The binder covered the end of a helix on the target, the short loop after it and the start of the next strand, a surface with small and hydrophobic side chains along the helix and acidic ones near its tip. The target was a cyanobacterial (Cyanophyceae) protein containing a polymerase nucleotidyl transferase domain, and the binder was a 114-residue nanobody. Every structure and binding outcome described here was computed, not measured.

Target sequence: MKPVLPNALSPVLKPLKQYLQEHYQDRLNQVVLFGSHARQQATENSDIDILVVLDDPVDASAEGRRTSEFIAQLCLEHDLLISCLFLPTSRYQTENSPLLRNIRQEGIVL

Starting nanobody: QVQLVESGGGLVQAGGSLRLSCAASGSILSNYNMGWYRQAPGKQRELVAAIFRTGITFYADSVKGRFTLSRDNAKNTVYLQMNSLKPEDTAVYYCNVYEGEQYWGQGTQVTVSS

In silico complex, binder last:
Amino acid sequence: MKPVLPNALSPVLKPLKQYLQEHYQDRLNQVVLFGSHARQQATENSDIDILVVLDDPVDASAEGRRTSEFIAQLCLEHDLLISCLFLPTSRYQTENSPLLRNIRQEGIVL
Amino acid sequence: QVQLVESGGGLVQAGGSLRLSCAASGSILSNYNMGWYRQAPGKQRELVAAIFRTGITFYADSVKGRFTLSRDNAKNTVYLQMNSLKPEDTAVYYCNVYEGEQYWGQGTQVTVSS
Repeated sequence: MKPVLPNALSPVLKPLKQYLQEHYQDRLNQVVLFGSHARQQATENSDIDILVVLDDPVDASAEGRRTSEFIAQLCLEHDLLISCLFLPTSRYQTENSPLLRNIRQEGIVL
Repeated sequence: QVQLVESGGGLVQAGGSLRLSCAASGSILSNYNMGWYRQAPGKQRELVAAIFRTGITFYADSVKGRFTLSRDNAKNTVYLQMNSLKPEDTAVYYCNVYEGEQYWGQGTQVTVSS
């Protein structure tokens, strides 16, 4: 069964994707919702797990710092918890880890 | 309904310290994300610091290392300890929580003299 985007998350995920598109422009390859929200198994304390795939090179810690103010503000505005994972396109296309297999199977491209 | 009351502002010399409080009624702050914002005259309101319901904190780069959030759940109060204050920290400080809609306190003035 293909994952379906929860409608309740649209007011958060749309501004998030718009921000990422404006911030990264041509570097932005994909934005993928994964984890419990993508599986429709989230509880009230579950993070909204987001994979951000960027053209190489990627320093995940640096990108986390650059986006942290927007993410914090969005979390405050909606009383949500958002966790972003930054990954280079090269690893997203080739890495065969359990995490990436789950994201490919269950993730919802935004 | 949720009511937020900020306190602890005042006039302080550069390099000094203040502790702001945000006390809440009608809601349990530890159940929600809470933010401190500030607004200087003629400027847009900006996020200063946040404490999430997980206990994880965020600090804006301009205040990192100088400001510290803490929470007293028994008093339903969040504190912002502001150390090494600079004139550019002068602003009205607001606490904020979202519970179905945005709730803001009245604000507390912080003035840092050079």

Numbering ran sequentially along each chain and followed no antibody scheme. The covered helix included target S68, E69, A72, Q73 and C75 to H78, followed by D79 and L80 in the loop and L81 in the strand. Each round applied substitutions to the incumbent, the best design up to that point, and was compared with it.

Round 1 combined Y32F in CDR1 with A50Y in CDR2. Y32 had rested against target D79, and A50 against target L76. Against the incumbent, the pair likely lost on binding by a wide margin. No reliable binding mode emerged. A tyrosine may have been too bulky beside target L76, though the loss of the Y32 hydroxyl could also have mattered.

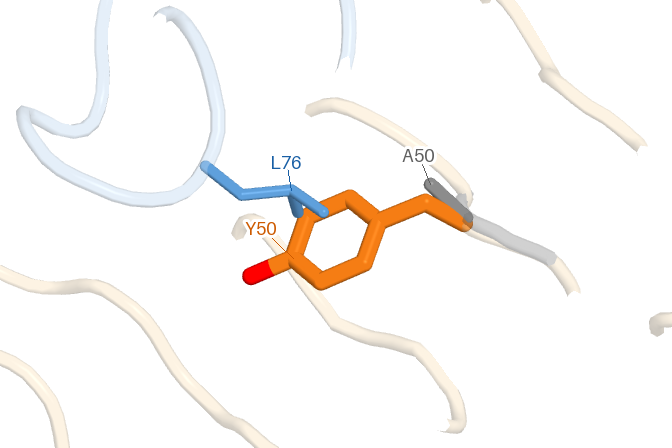
A50Y near target L76, overlaid on the earlier pose, with the old side chain gray, the new one orange and target residues blue. Only one of the repeated predictions is pictured each time, with dashes for its possible hydrogen bonds; the text counts only contacts that most of the models share.

Round 2 made F52L, R53K and F58I, all in CDR2. F52 had touched target A72, C75, L76 and L81, and F58 had covered target S68, E69 and A72. R53 had formed a salt bridge and a backbone hydrogen bond with target D79 while leaning on L81. Predicted binding came out far weaker, and the nanobody could not be placed with confidence. Lysine kept the charge, so the loss of the aromatic rings was the more natural suspect.

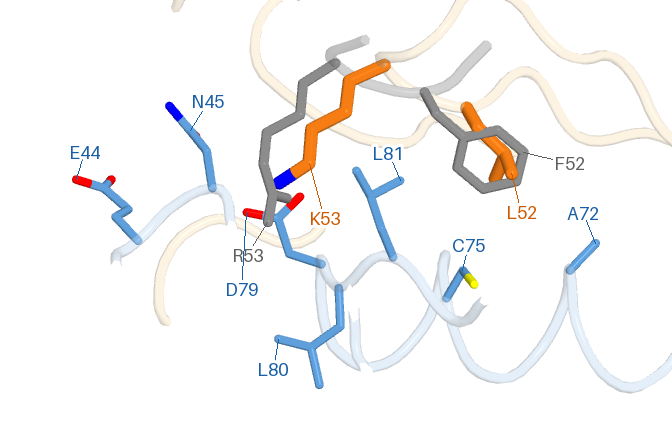
R53K and F52L with target A72, C75, D79 and L81.

Round 3 altered the same contacts with the helix and target D79 through F52Y, R53P and F58H. In the model, these rendered the binder much less potent. The complex was too uncertain to read. Proline removed a charge and constrained the backbone, while both rings became more polar, and any of these could have been responsible.

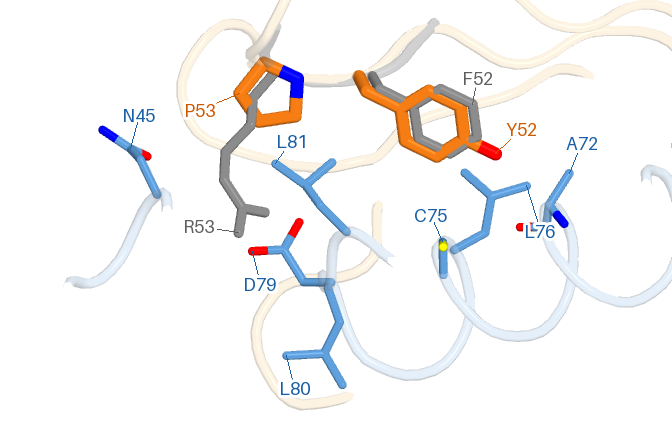
F52Y and R53P overlaid on the earlier pose, with target A72, C75, L76 and D79.

Round 4 tested R53S alone, at the arginine paired with target D79. Following this substitution, the computed complex was far less stable. It had no dependable geometry, probably because serine is uncharged and too short to replace the salt bridge.

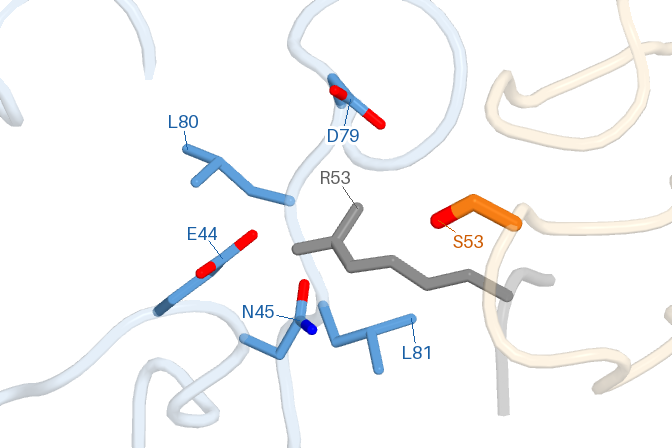
R53S with target D79, L80 and L81.

Round 5 tried R53L at the same arginine, which had also lain against target L81. The substitution was predicted to weaken binding sharply. No convincing arrangement was found. Leucine offered a hydrophobic surface but no charge, suggesting that packing alone could not replace the pairing with target D79.

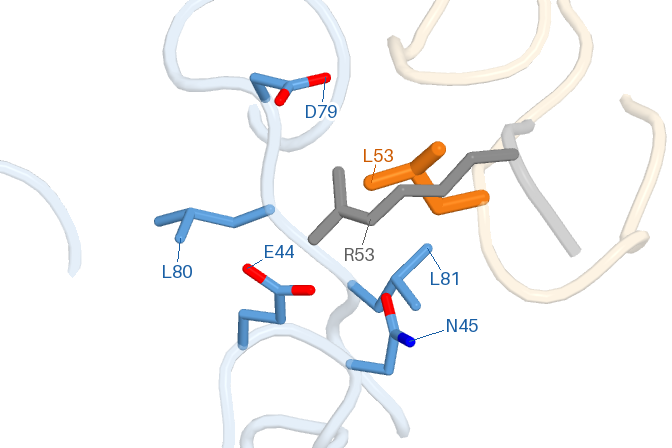
R53L overlaid on the earlier pose, with target D79, L80 and L81.

Round 6 paired R53K, at the contact with target D79, with F58N, at the ring over target S68, E69 and A72. Together they gave a predicted affinity that was severely compromised. The binding mode was unresolved. A small polar amide would plausibly cover the helix poorly, although this round could not separate the substitutions.

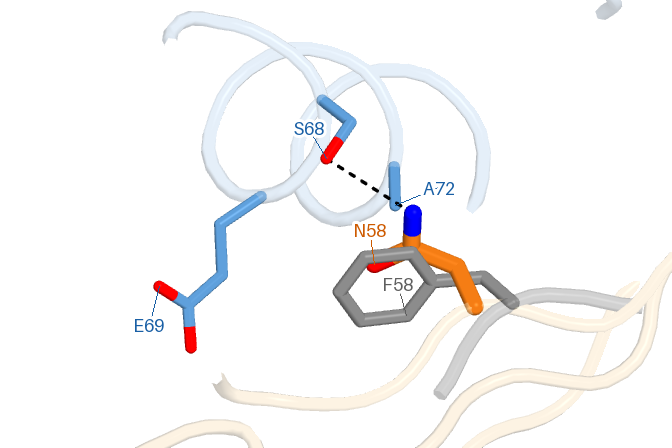
F58N with target S68, E69 and A72.

Round 7 introduced G35L in CDR1 and F52W. G35 had only grazed target L76, whereas F52 had sat against target A72, C75, L76 and L81. The variant likely lost heavily to the incumbent. It found no settled position, perhaps because both substitutions added bulk where space was limited.

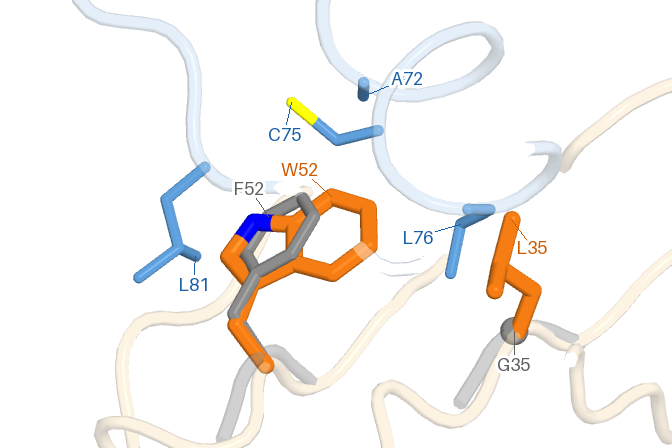
F52W and G35L overlaid on the earlier pose, with target A72, C75, L76 and L81.

Round 8 isolated F52Y, at the ring lying on that same largely hydrophobic patch. With it, modelled binding came out much weaker. No trustworthy complex resulted. Since only a hydroxyl had been added, the site appeared to have little room for an extra polar group.

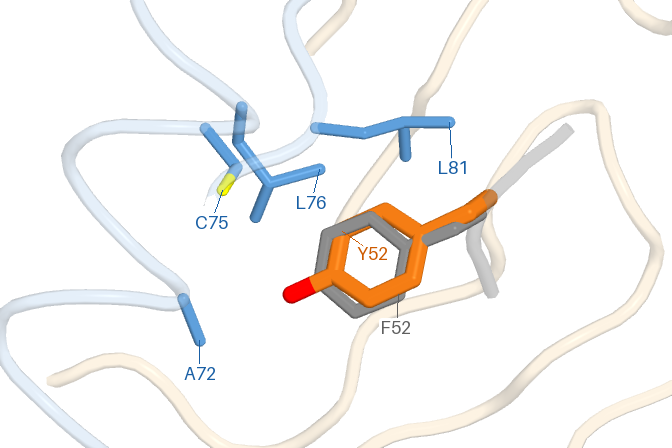
F52Y with target A72, C75, L76 and L81.

Round 9 made F58L alone, replacing the ring over target S68, E69 and A72. This was predicted to render the binder far less potent, and its placement became uncertain. Hydrophobicity was evidently not enough, and the small side chains on this part of the helix may have favored a broad, flat partner.

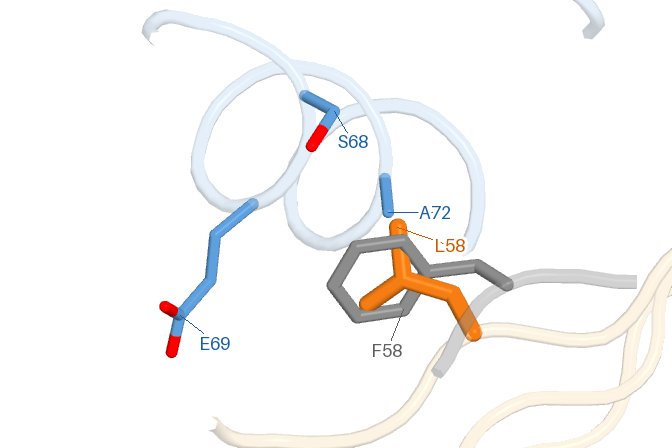
F58L with target S68, E69 and A72.

Round 10 introduced Y98K in CDR3, where the tyrosine had lain against target E77, H78 and D79. The predicted complex was much more stable, and the variant became the incumbent. K98 touched the same residues, while Y32 lost its contact with target D79, and N33 and R53 lost hydrogen bonds to it. The contacts therefore did not explain the gain. A positive charge may have suited the acidic surroundings, although K98 showed no salt bridge.

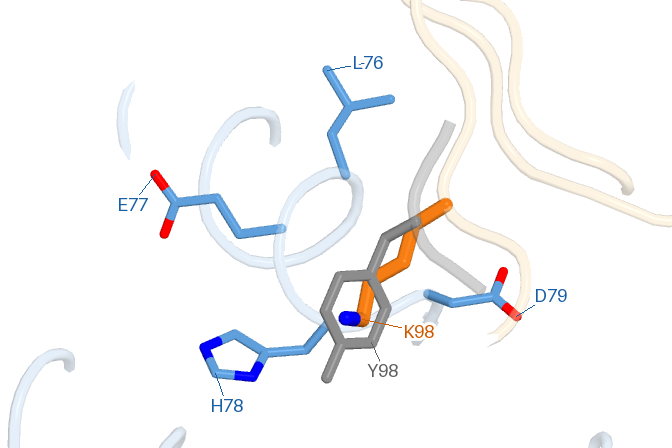
Y98K with target E77, H78 and D79.

Round 11 tested R53K alone, where the arginine still formed a salt bridge with target D79 and touched L81. It was predicted to leave binding about unchanged and was not kept. K53 preserved both contacts and added a hydrogen bond to the target D79 backbone. Y32 and N33 regained their contacts with that aspartate, while F52 lost target L81. Either long, positive side chain seemed to serve, which pointed to the accompanying substitutions as the trouble in rounds 2 and 6.

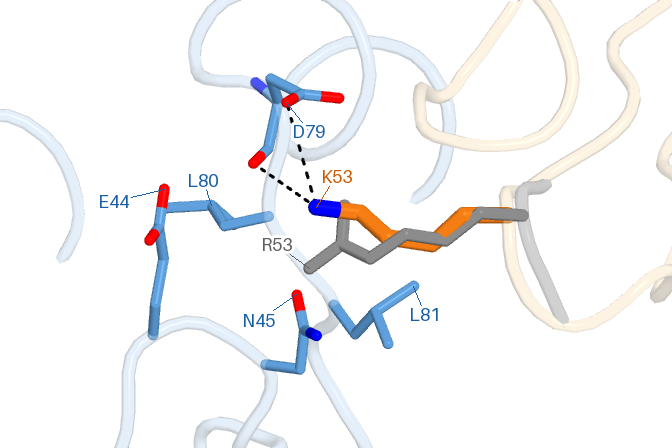
R53K with target D79, L80 and L81.

Round 12 combined M34A in CDR1, R53K and F58Y. M34 had scarcely reached target L76, R53 had paired with target D79, and F58 had covered target S68, E69 and A72. Predicted affinity was badly compromised, with no credible pose. Since R53K alone had been neutral, the likelier causes were the new hydroxyl or the loss of a methionine that usually supports the nanobody core.

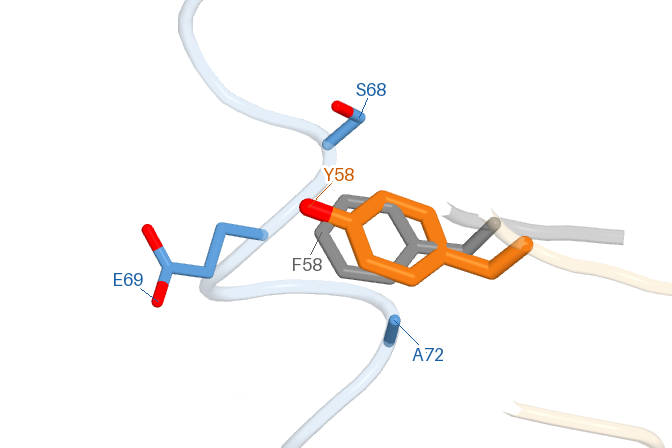
F58Y with target S68, E69 and A72.

Round 13 made N33T in CDR1, R53S and F58L. N33 had hydrogen-bonded to the backbone of target C75 and L80, R53 had held target D79, and F58 had lain over target S68, E69 and A72. Against the incumbent, the set likely lost on binding. The nanobody adopted a different pose, with T33 making no consistent contact, S53 just brushing target S68, and L58 on target C75, L76 and L81. Losing the polar anchors may have let it shift.

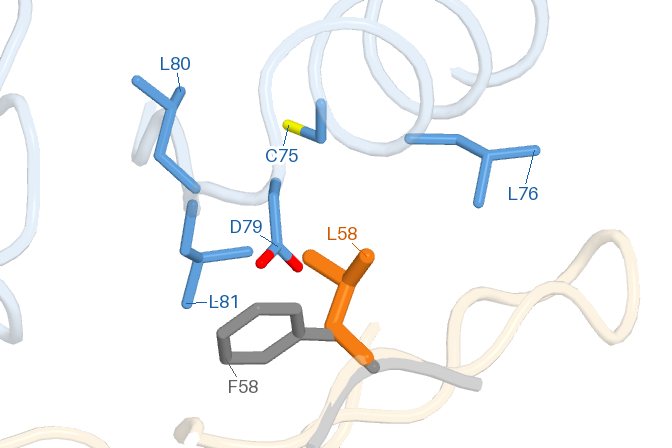
F58L, with the old binder overlaid on the new pose, beside target C75, L76 and L81.

Round 14 brought together F52N, T54N and F58R in CDR2. The phenylalanines had covered the helix from target S68 to L76, and T54 had lightly touched target L81. Computed binding came out far weaker, with no well-defined complex. Swapping both rings for polar groups probably removed much of the hydrophobic packing, but the individual effects were unknown.

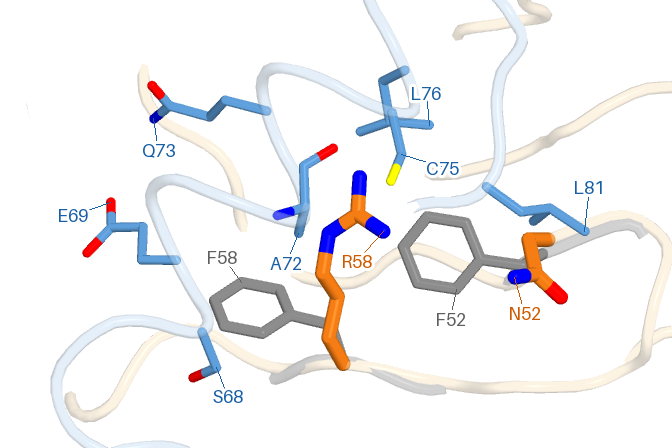
F52N and F58R overlaid on the earlier pose, with target S68, E69, A72, C75 and L76.

Round 15 paired R53K, at the salt bridge to target D79, with F58W, at the ring over target S68, E69 and A72. The pair rendered the binder more potent in the prediction, and both entered the incumbent. W58 kept the packing and added a hydrogen bond to target S68, while framework Y37 gained one to target Q73. The contacts around target D79 shifted much as in round 11, and F52 again lost target L81. Because R53K alone had tied, the gain probably came from tryptophan, with its broader ring and hydrogen-bond donor.

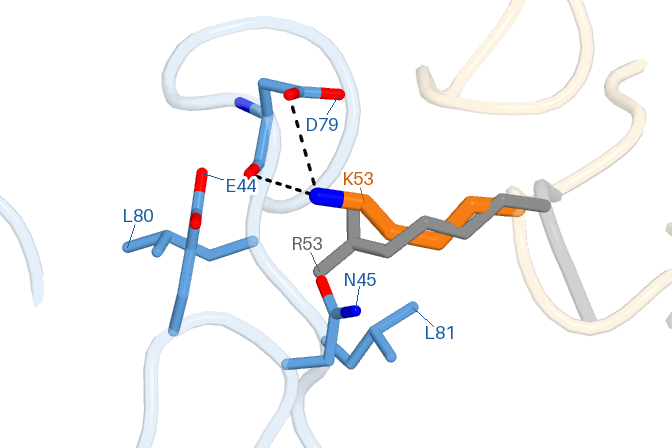
R53K with target D79, L80 and L81.

Round 16 applied N33H, W58Y and K98G. N33 had hydrogen-bonded with target C75, D79 and L80, W58 had bonded to target S68 and covered E69 and A72, and K98 had touched target E77 and H78. The modelled complex was far less stable and could not be positioned reliably. The set removed an amide, an indole and a positive charge at once, so no single cause could be assigned.

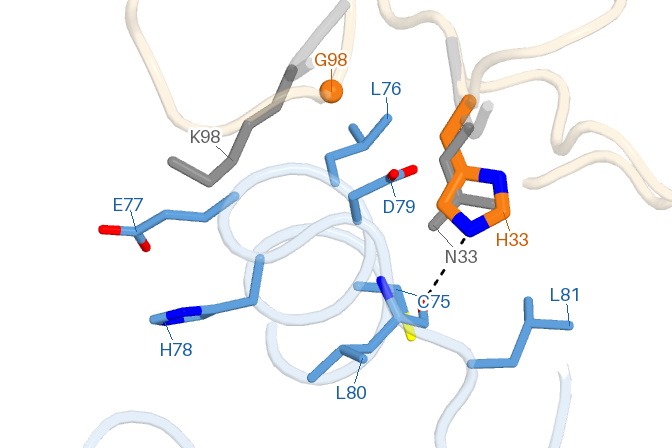
N33H and K98G with target C75, E77, H78, D79 and L80.

Round 17 combined F52Y with K53I. F52 had rested on target A72 and C75, and K53 had paired with target D79 and touched L81. The combination was predicted to weaken binding greatly, and no clear binding mode remained. This agreed with the earlier costs of adding a hydroxyl at binder position 52 and removing the charge at 53.

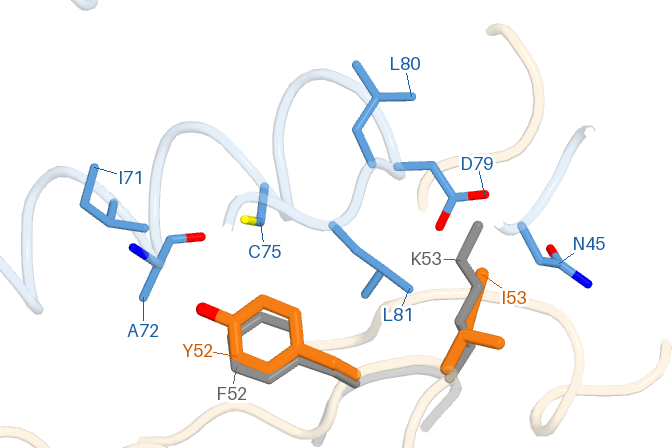
F52Y and K53I overlaid on the earlier pose, with target A72, C75, D79 and L81.

Round 18 made N31H and Y32K in CDR1, along with T54S. N31 had been at the fringe of target D79, Y32 had packed against it, and T54 had touched target L81. The predicted affinity was improved, and all three were kept. K32 formed a salt bridge with target D79, while H31 and S54 kept their predecessors' contacts. N33 gained packing on target L76, and K53 lost its packing on target D79. The added charge pair was a plausible reason, but no variant isolated it.

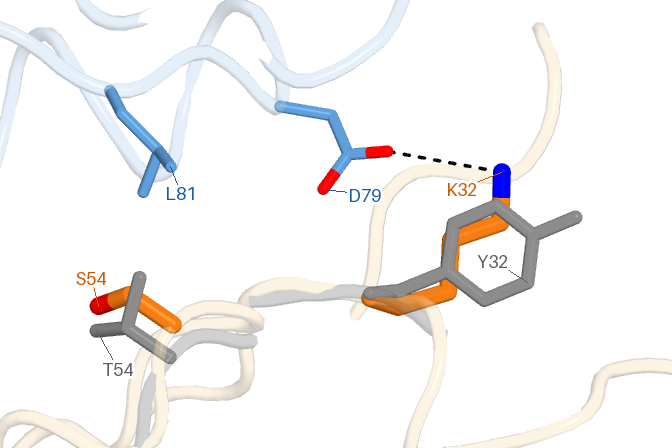
Y32K and T54S with target D79 and L81.

The best design overall was that of round 18, carrying N31H, Y32K, R53K, T54S, F58W and Y98K. Its interface was modelled with confidence, and it was predicted to bind far better than the starting nanobody.

Final nanobody: QVQLVESGGGLVQAGGSLRLSCAASGSILSHKNMGWYRQAPGKQRELVAAIFKSGITWYADSVKGRFTLSRDNAKNTVYLQMNSLKPEDTAVYYCNVKEGEQYWGQGTQVTVSS

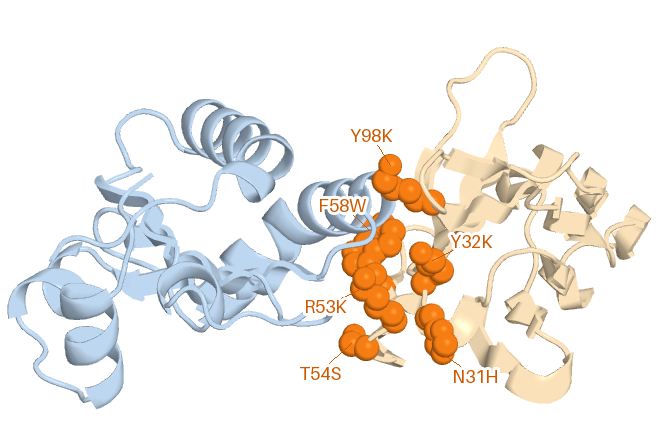
The final complex, with the target pale blue, the binder pale orange and side chains that differ from the start shown as orange spheres.

The predictions favored positive charge around the acidic tip of the target helix. That meant arginine or lysine at binder position 53 for target D79, lysine at 98 beside target H78 and D79, and probably lysine at 32. Along the helix they favored phenylalanine at binder position 52, against target A72, C75 and L76, and tryptophan at 58, over target S68, E69 and A72.

The favored design also retained binder N33 and Q102, which hydrogen-bonded to the target backbone, and Y37, L47 and A50 around target L76, though none was tested alone. The changes to avoid were an uncharged residue at binder position 53, a hydroxyl on the ring at 52 and a smaller side chain at 58. Extra bulk at 35 or 50 and alanine at 34 also looked unfavorable, but had been tried only in combination.